The surface this binder covers is a patch of strands and loops on a YdhG-like domain-containing protein from the Bacteroidota/Chlorobiota group. Aromatic and methionine side chains lie there among charged and polar ones. Our binder is a helical miniprotein of 73 residues.

Target sequence: MKKSENEGVQNFLEEIKLVDADKSNMLIEIRDIILNTFPKTKEKVMYGGLVFFLNDEMFSGLFLNKKHVTLEFSTGYLMEDPKKALEGKGKYRRHLKILTTEDILNKEVSFFVRQAV

Starting binder: LFEAIIAVGEQYDPNNPEEFFRQLDRIEERVRREVGANTREGRRLLRAVRDARELLELRVPELAEDAAEEEEQ

Predicted starting complex, target first:
């Protein structure tokens, strides 16, 4: 797990491991994909989850829900989605619901992350 | 003003989501009044308010859904 420059994020990451290890591991794996894809990403704890910025512009967020992890994209409406995996009815924002570790690959998280900026 | 937009999300309390919508509305009004909607900085700040409002709109239904499931158990 990559350490965060933001102390609040580092505390959040350590706290969620104590609550639900499986969902926390999924969130951390997706976080690593985001940080590896965009190494200059800044992260903050906002709205009860992690929100990711490049050049002071929000582009994605990660949230623990009771039964899944939500990965949202600020400009999801512009993304190629040939299998219609993205959810959301808003004007701009779309998201993926990740229920299992296998969903990270099966719903092609990396494919969407590469399009997020 | 940008820091104020960020602070809304950092201080978010899911038990009172309407207060945070009101905070974003007040920040947007300040941007239009003090910076202007048609300046480079104004457009940047209004985009940030839009992003924050949309994320808040996503989070409110998700958190209510989780709470309802807990009560059923």
């Amino acid at each position: 797990m990559k350490k965060s420059e933001n102390e609040g994020v580092q505390n959040f990451l350590e706290e969620i491991k104590l609550v639900d290890a499986d969902k926390s591991n999924m969130l951390i794996e997706i976080r690593d994909i985001i940080l590896n894809t965009f190494p200059k990403t800044k992260e903050k704890v906002m709205y009860g989850g992690l929100v990711f910025f490049l050049n002071d512009e929000m582009f994605s967020g990660l949230f623990l829900n009771k039964k899944h992890v939500t990965l949202e994209f600020s400009t999801g409406y512009l993304m190629e989605d040939p299998k219609k995996a993205l959810e959301g009815k808003g004007k701009y924002r779309r998201h993926l619901k990740i229920l299992t570790t296998e969903d990270i690959l099966n719903k092609e998280v990396s494919f969407f992350v590469r399009q997020a900026v | 003003l940008f820091e104020a937009i960020i602070a809304v999300g950092e201080q978010y309390d899911p038990n009172n989501p309407e207060e945070f919508f009101r905070q974003l509305d007040r920040i947007e009004e300040r941007v239009r009044r003090e910076v202007g909607a048609n300046t480079r900085e104004g457009r940047r700040l209004l985009r940030a308010v839009r992003d924050a409002r949309e994320l808040l709109e996503l989070r409110v239904p998700e958190l209510a859904e989780d709470a309802a499931e807990e009560e059923e158990q």

Every structure and outcome here comes from computer prediction, with nothing measured in a lab. Substitutions are always in the binder, and each variant is built on, and compared with, the current lead, the best design so far.

## Variant 1: Glu10

We begin in helix 1 with p.Glu10Tyr. The glutamate only grazes target Lys44, Val45 and Met46. The change is predicted to be very harmful, and no reliable bound arrangement emerges. Perhaps the ring is too bulky here, though such light contacts explain little.

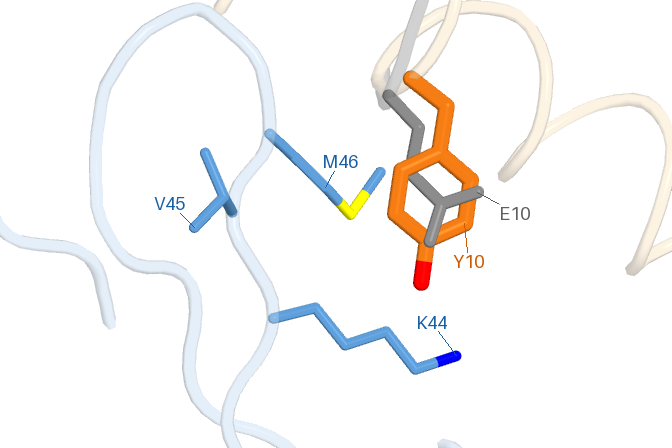
Here is p.Glu10Tyr near target Lys44, Val45 and Met46, with the old side chain gray, the new one orange and target residues blue. These views use one predicted model apiece and draw its polar contacts as dashes; the description keeps to bonds found in a majority of the models.

## Variant 2: Asp51

In helix 3, p.Asp51Asn neutralizes a residue whose backbone hydrogen-bonds to target Arg93. This is predicted to be harmless. The asparagine loses that bond and merely brushes target Glu57, Met58 and Ser74, so neither bond nor charge seems essential.

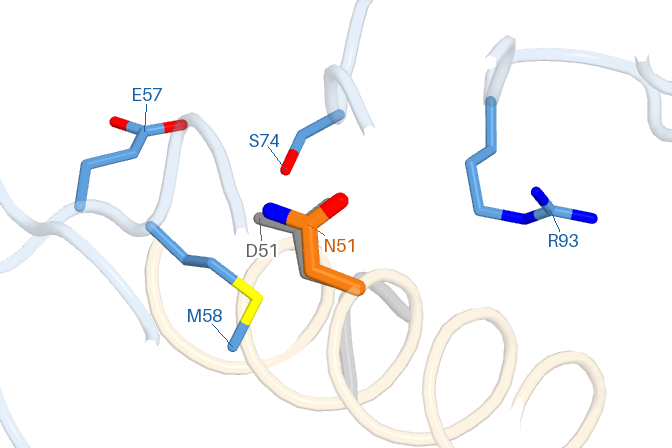
This view shows p.Asp51Asn with target Glu57, Met58, Ser74 and Arg93.

## Variant 3: Glu69

Near the end of helix 3, Glu69 lies against target Lys66 and Lys67, its backbone hydrogen-bonding to Lys66. We try p.Glu69Leu. The prediction calls it helpful, and it becomes the current lead.

Leucine rests on Lys67, possibly favoring the hydrocarbon stem of that lysine. The gain could also be indirect: binder Arg59 and Glu62 now hydrogen-bond to target Asn65, while binder Asp66 stops doing so.

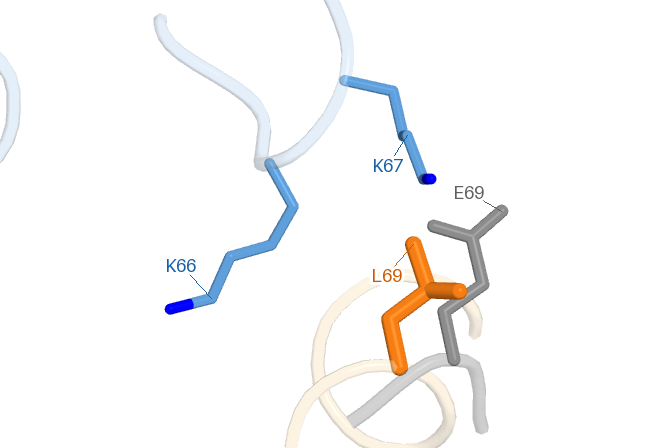
The substitution p.Glu69Leu appears beside target Lys66 and Lys67.

## Variant 4: Phe2, Asp51 and Glu54

Now we combine p.Phe2Trp, p.Asp51Asn and p.Glu54Gln. Phe2, in helix 1, leans on target Asp56, and Asp51 contacts target Met58 and Arg93. Glu54, in helix 3, meets target Tyr92 and holds Arg93 through a salt bridge and a hydrogen bond.

Together they are predicted to be harmful. Tryptophan adds contact with target Phe53 and Asn51 keeps its partners, but Gln54 hardly reaches Tyr92 or Arg93. That loosening may matter, although no substitution can be singled out.

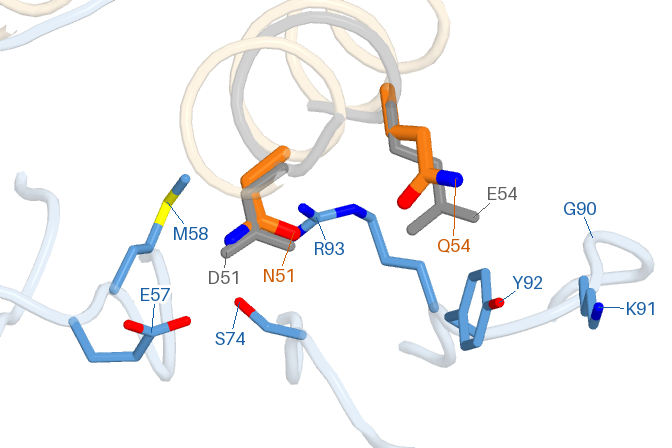
We see p.Asp51Asn and p.Glu54Gln among target residues including Met58, Tyr92 and Arg93.

## Variant 5: Asp66

With p.Asp66Asn we change a helix 3 residue that sits against target Asn65 and Lys66 and hydrogen-bonds to the Lys66 backbone. The predicted effect is neutral, so the lead stays. Asparagine keeps those contacts and adds a hydrogen bond to Asn65, suggesting that an amide serves as well as an acid.

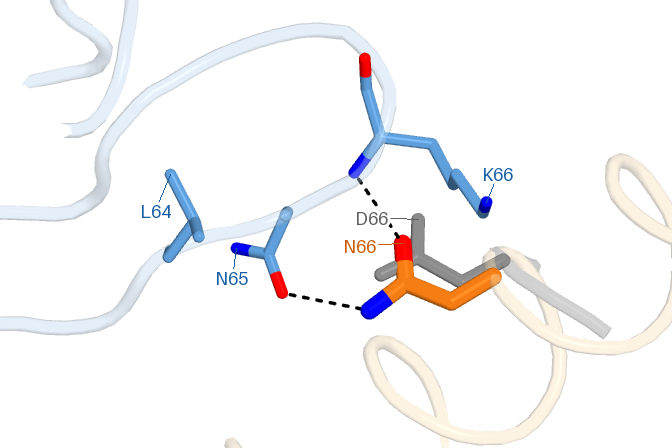
Target Leu64, Asn65 and Lys66 surround p.Asp66Asn.

## Variant 6: Phe2, Arg59 and Glu62

Next come p.Phe2Tyr, p.Arg59Glu and p.Glu62Ala. Phe2 touches target Asp56. In helix 3, Arg59 lies on target Tyr47 and Phe63 and hydrogen-bonds to Asn65 and the Tyr47 backbone, while Glu62 bonds to target Asn65 and Thr70.

The set is predicted to be severely harmful. Tyr2 gains a bond to the Asp56 backbone, but positions 59 and 62 lose their hydrogen bonds, and binder Asp51 and Glu54 also lose contacts. Dismantling this polar network is a plausible cause, though the shares of blame are unknown.

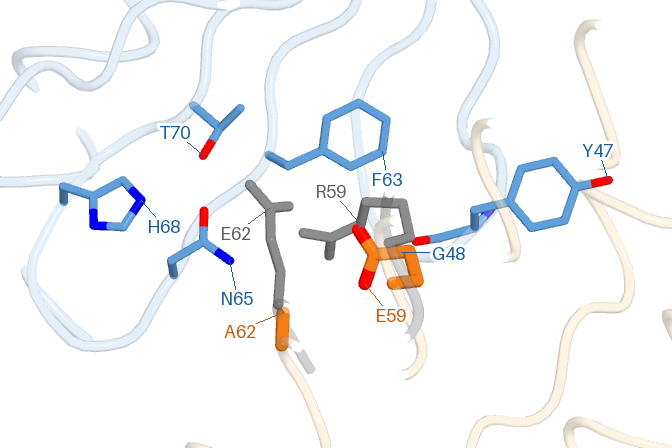
Both p.Arg59Glu and p.Glu62Ala are shown, with target residues including Tyr47, Phe63, Asn65 and Thr70.

## Variant 7: Leu55

Leu55, in helix 3, nestles among target Tyr47, Val51, Met58, Phe63, Glu72 and Arg93. For p.Leu55Asn, the prediction is a very harmful change, with no dependable placement of the binder. A polar amide probably cannot replace leucine in this largely hydrophobic pocket, where it would shed water for little return.

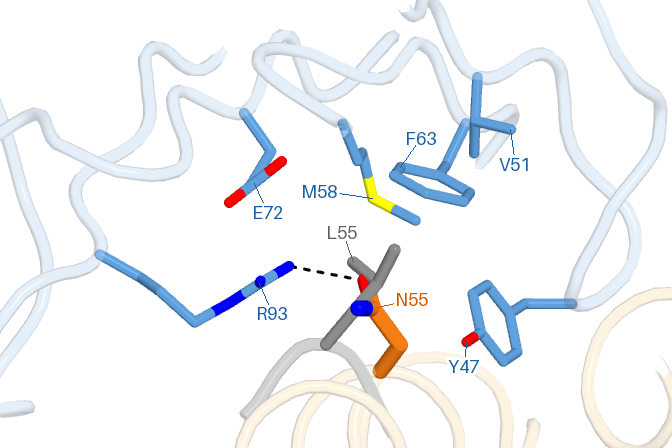
Around p.Leu55Asn are target Tyr47, Val51, Met58, Phe63, Glu72 and Arg93.

## Variant 8: Arg59

The substitution p.Arg59Asp replaces the arginine that spans target Tyr47, Phe63 and Asn65. It is predicted to be highly harmful, leaving the binder's position uncertain. Aspartate is short and accepts hydrogen bonds, so it presumably cannot stand in for a long donor reaching the Tyr47 backbone.

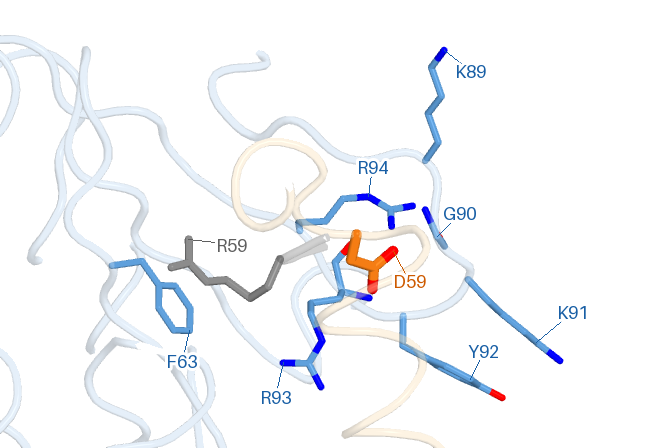
The p.Arg59Asp variant is laid onto the earlier design's pose, with target Phe63 and Lys89 through Arg94 drawn.

## Variant 9: Arg47, Arg50 and Ala52

Three helix 3 substitutions arrive together: p.Arg47His, p.Arg50Phe and p.Ala52Thr. Binder Arg47 forms a salt bridge with target Glu57, Arg50 rests on target Tyr92, and Ala52 skims target Tyr47.

The combination is predicted to be harmless, and the lead is unchanged. His47 has no lasting partner, Phe50 only brushes Tyr92, and Thr52 grazes target Tyr47 and Met58. Bonds to target Arg93 also go, but a new one from binder Asp51 to target Ser74 may help compensate.

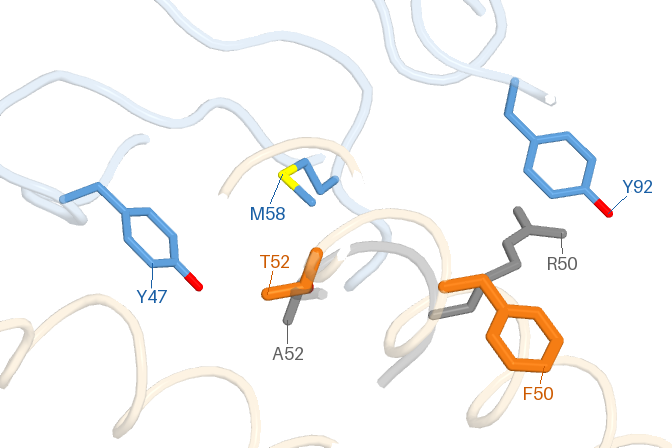
Here p.Ala52Thr and p.Arg50Phe appear with target Tyr47, Met58 and Tyr92.

## Variant 10: Glu10, Asp51 and Glu70

Consider p.Glu10Asp, p.Asp51Asn and p.Glu70Arg. Glu10 lightly touches target Lys44 through Met46, Asp51 meets target Met58 and Arg93, and Glu70, late in helix 3, forms a salt bridge with target Lys66.

This variant is predicted to be very harmful. Asp10 still grazes the target and Asn51 keeps its contacts, but Arg70 puts positive charge beside Lys66. Repulsion is a natural suspect, although position 10 has already looked sensitive and could contribute.

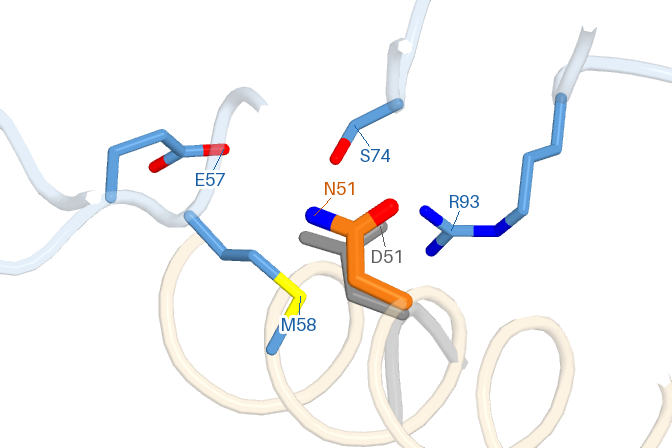
The close-up shows p.Asp51Asn near target Glu57, Met58, Ser74 and Arg93.

## Variant 11: Gly9

In helix 1, Gly9 makes a backbone-to-backbone hydrogen bond with target Tyr47. We introduce p.Gly9Ile. The predicted result is severely harmful, and no convincing complex forms. Backbones this close probably leave no room for a branched side chain.

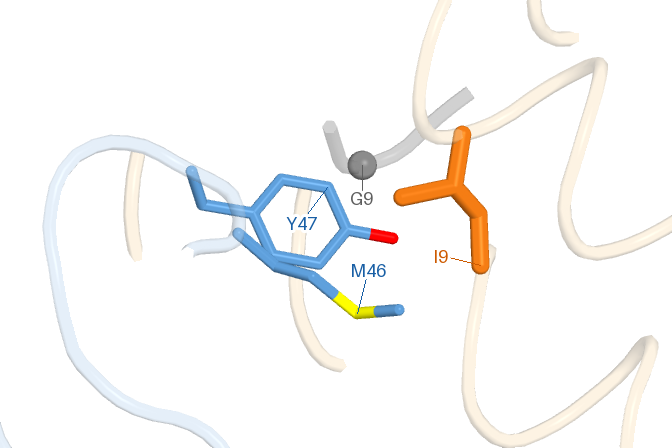
Target Met46 and Tyr47 are drawn beside p.Gly9Ile.

## Variant 12: Phe2, Ile6 and Arg44

This variant carries p.Phe2Val, p.Ile6Asn and p.Arg44Lys. Phe2 and binder Arg44 both engage target Asp56, the arginine through a salt bridge. Ile6, in helix 1, covers target Lys44, Met46 and Phe53.

The trio is predicted to be harmful. Val2 and binder Lys44 have no stable contact, and Asn6 scarcely reaches its neighbors. Lost hydrophobic packing may be responsible, but we cannot separate it from the lost salt bridge.

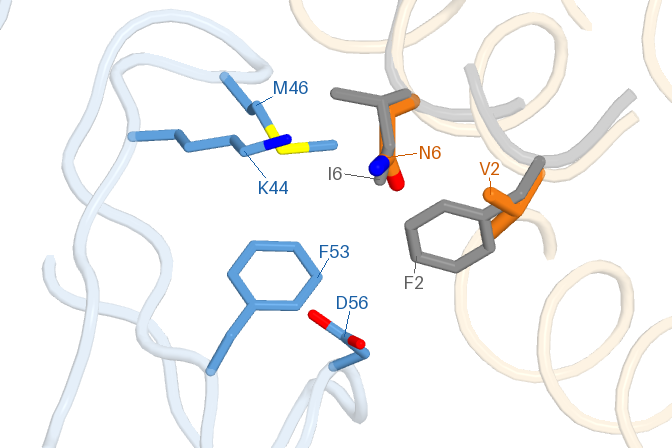
We see p.Ile6Asn and p.Phe2Val with target Lys44, Met46, Phe53 and Asp56.

## Variant 13: Phe2, Arg44 and Leu58

Take p.Phe2Leu, p.Arg44Met and p.Leu58Phe. The first two positions contact target Asp56, and Leu58, in helix 3, lies against target Glu72.

The prediction is strongly harmful. Leu2 still touches Asp56, Met44 loses the salt bridge, and Phe58 meets target Thr70 and His95 instead of Glu72. Binder Ile6, Asp51 and Leu55 each lose a contact, hinting that the ring may shift the binder, though its role is not isolated.

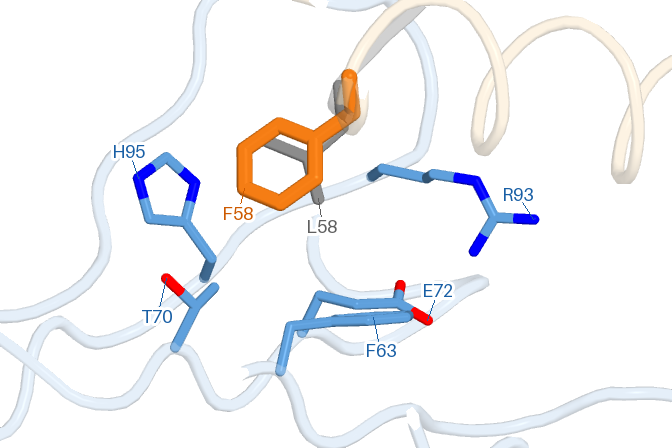
The view of p.Leu58Phe includes target Phe63, Thr70, Glu72, Arg93 and His95.

## Variant 14: Ala52, Glu54 and Asp66

We now combine p.Ala52Gly, p.Glu54Gln and p.Asp66Asn. Ala52 skims target Tyr47, Glu54 engages target Tyr92 and Arg93, and Asp66 lies against target Asn65 and Lys66.

The combination is predicted to be helpful, and all three pass into the current lead. The Gly52 backbone hydrogen-bonds to Tyr47, perhaps because losing a methyl group allows a closer approach. Gln54 hydrogen-bonds to Arg93 without a salt bridge, and Asn66 bonds to Asn65. Since p.Asp66Asn alone is neutral, the gain probably involves the other two, but neither can claim it individually.

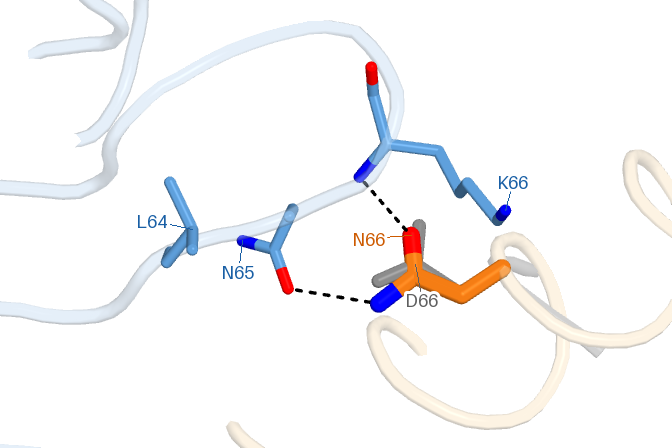
Here p.Asp66Asn is drawn with target Leu64, Asn65 and Lys66.

## Variant 15: Phe20

Phe20, in helix 2, has no regular contact with the target. The substitution p.Phe20Tyr is predicted to be harmful. Tyrosine makes no steady contact either, although binder Asp51 loses a salt bridge to target Arg93. The hydroxyl might disturb the binder's own packing, but the contacts leave the cause unclear.

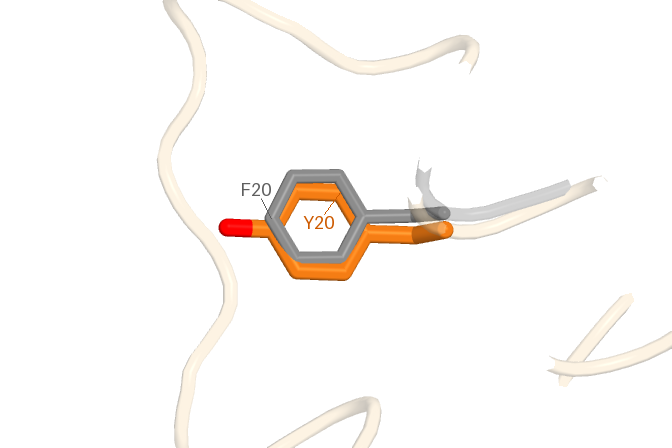
The substitution p.Phe20Tyr is shown with no target residue near enough to draw.

## Variant 16: Tyr12

In the loop after helix 1, Tyr12 rests against target Tyr47. Changing it with p.Tyr12Glu is predicted to be harmless, and the lead stays. Glutamate makes no lasting contact, so the tyrosine's packing appears dispensable.

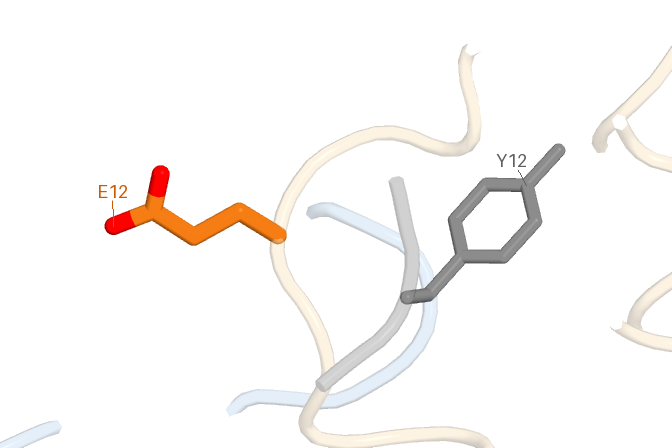
For p.Tyr12Glu, the old binder is laid onto the new pose, with no target residue close enough to draw.

## Variant 17: Arg50

With p.Arg50Trp, we replace the arginine lying on target Tyr92. This is predicted to be very harmful. Tryptophan still meets Tyr92, but binder Arg47, Gln54 and Leu58 lose interactions with target Glu57, Arg93 and Glu72, respectively. Phenylalanine is tolerated here within variant 9, so the larger ring system may be what unsettles the helix.

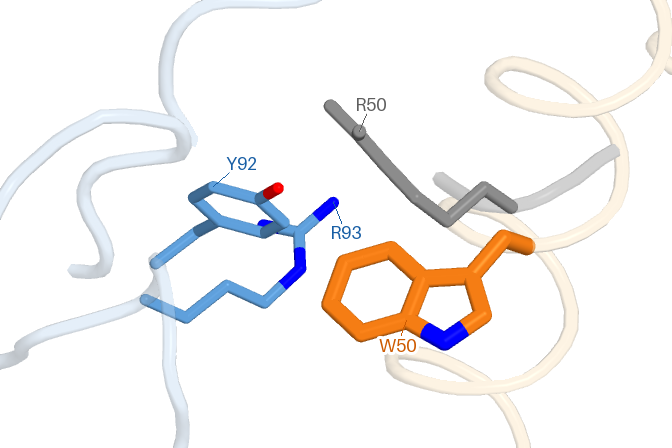
Target Tyr92 and Arg93 accompany p.Arg50Trp.

## Variant 18: Tyr12

The substitution p.Tyr12Phe removes the hydroxyl from the ring that touches target Tyr47. The prediction is helpful, making this the current lead. Phenylalanine keeps the same contact. A less polar ring may sit more comfortably, but with glutamate also tolerated, the contacts do not explain the gain.

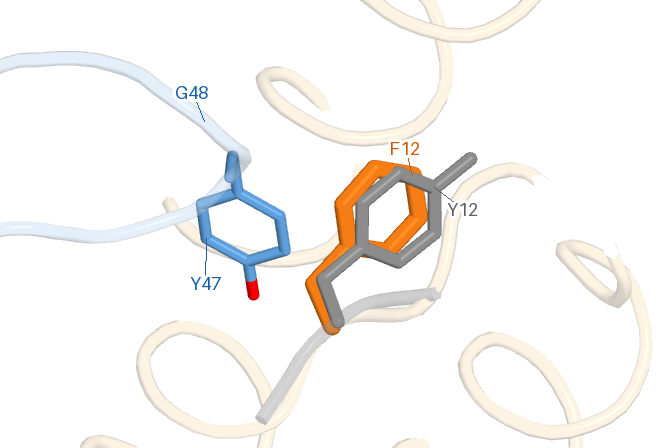
We see p.Tyr12Phe next to target Tyr47 and Gly48.

## Variant 19: Arg59

Arg59 lies on target Phe63 and hydrogen-bonds to target Asn65 and the Tyr47 backbone. We try p.Arg59Phe. It is predicted to be severely harmful, with no trustworthy bound arrangement. Like the acids tried here, phenylalanine has no side-chain hydrogen bond to donate, which probably explains why hydrophobic bulk is insufficient.

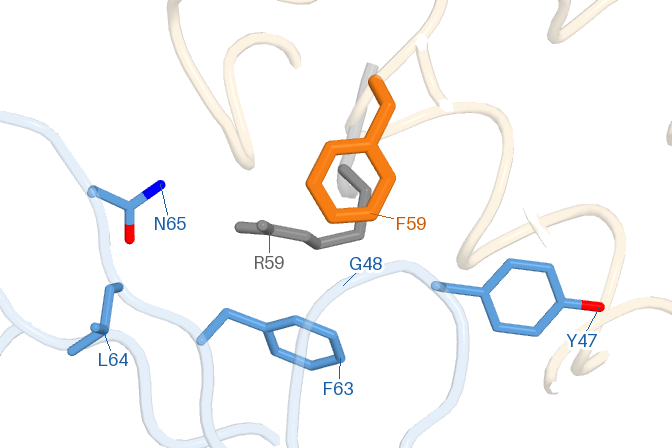
Around p.Arg59Phe are target Tyr47, Gly48, Phe63, Leu64 and Asn65.

## What the predictions favor

The best design overall is variant 18, carrying p.Tyr12Phe, p.Ala52Gly, p.Glu54Gln, p.Asp66Asn and p.Glu69Leu. It is predicted to be far better than the start, with a confidently modelled interface.

Final binder: LFEAIIAVGEQFDPNNPEEFFRQLDRIEERVRREVGANTREGRRLLRAVRDGRQLLELRVPELAENAALEEEQ

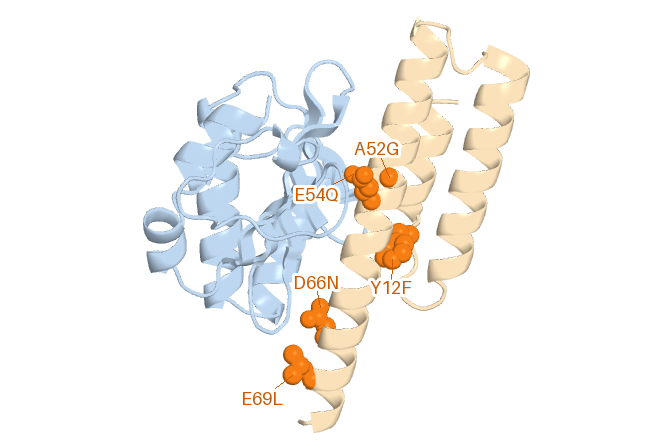
The whole final complex has the target in pale blue, the binder in pale orange and side chains that differ from the start as orange spheres.

The predictions favor three anchors on the binder: hydrophobic Leu55 in the pocket lined by target Tyr47, Val51, Met58 and Phe63; Arg59 as a long donor to target Asn65 and the Tyr47 backbone; and tiny Gly9 against Tyr47. Nearby, they favor phenylalanine at binder position 12, and they favor leucine at 69 against target Lys67.

Evidence from combined substitutions is less certain. It supports Gly52 together with Gln54, and keeping hydrophobic Ile6, modestly sized Leu58, hydrogen-bonding Glu62, and acidic Glu70 opposite target Lys66. Binder positions 51 and 66 accept either aspartate or asparagine.

The predictions argue against bulk at binder position 9, tyrosine at 10 or 20, tryptophan at 50, a polar amide at 55, an acid or phenylalanine at 59 and, more tentatively, positive charge facing target Lys66.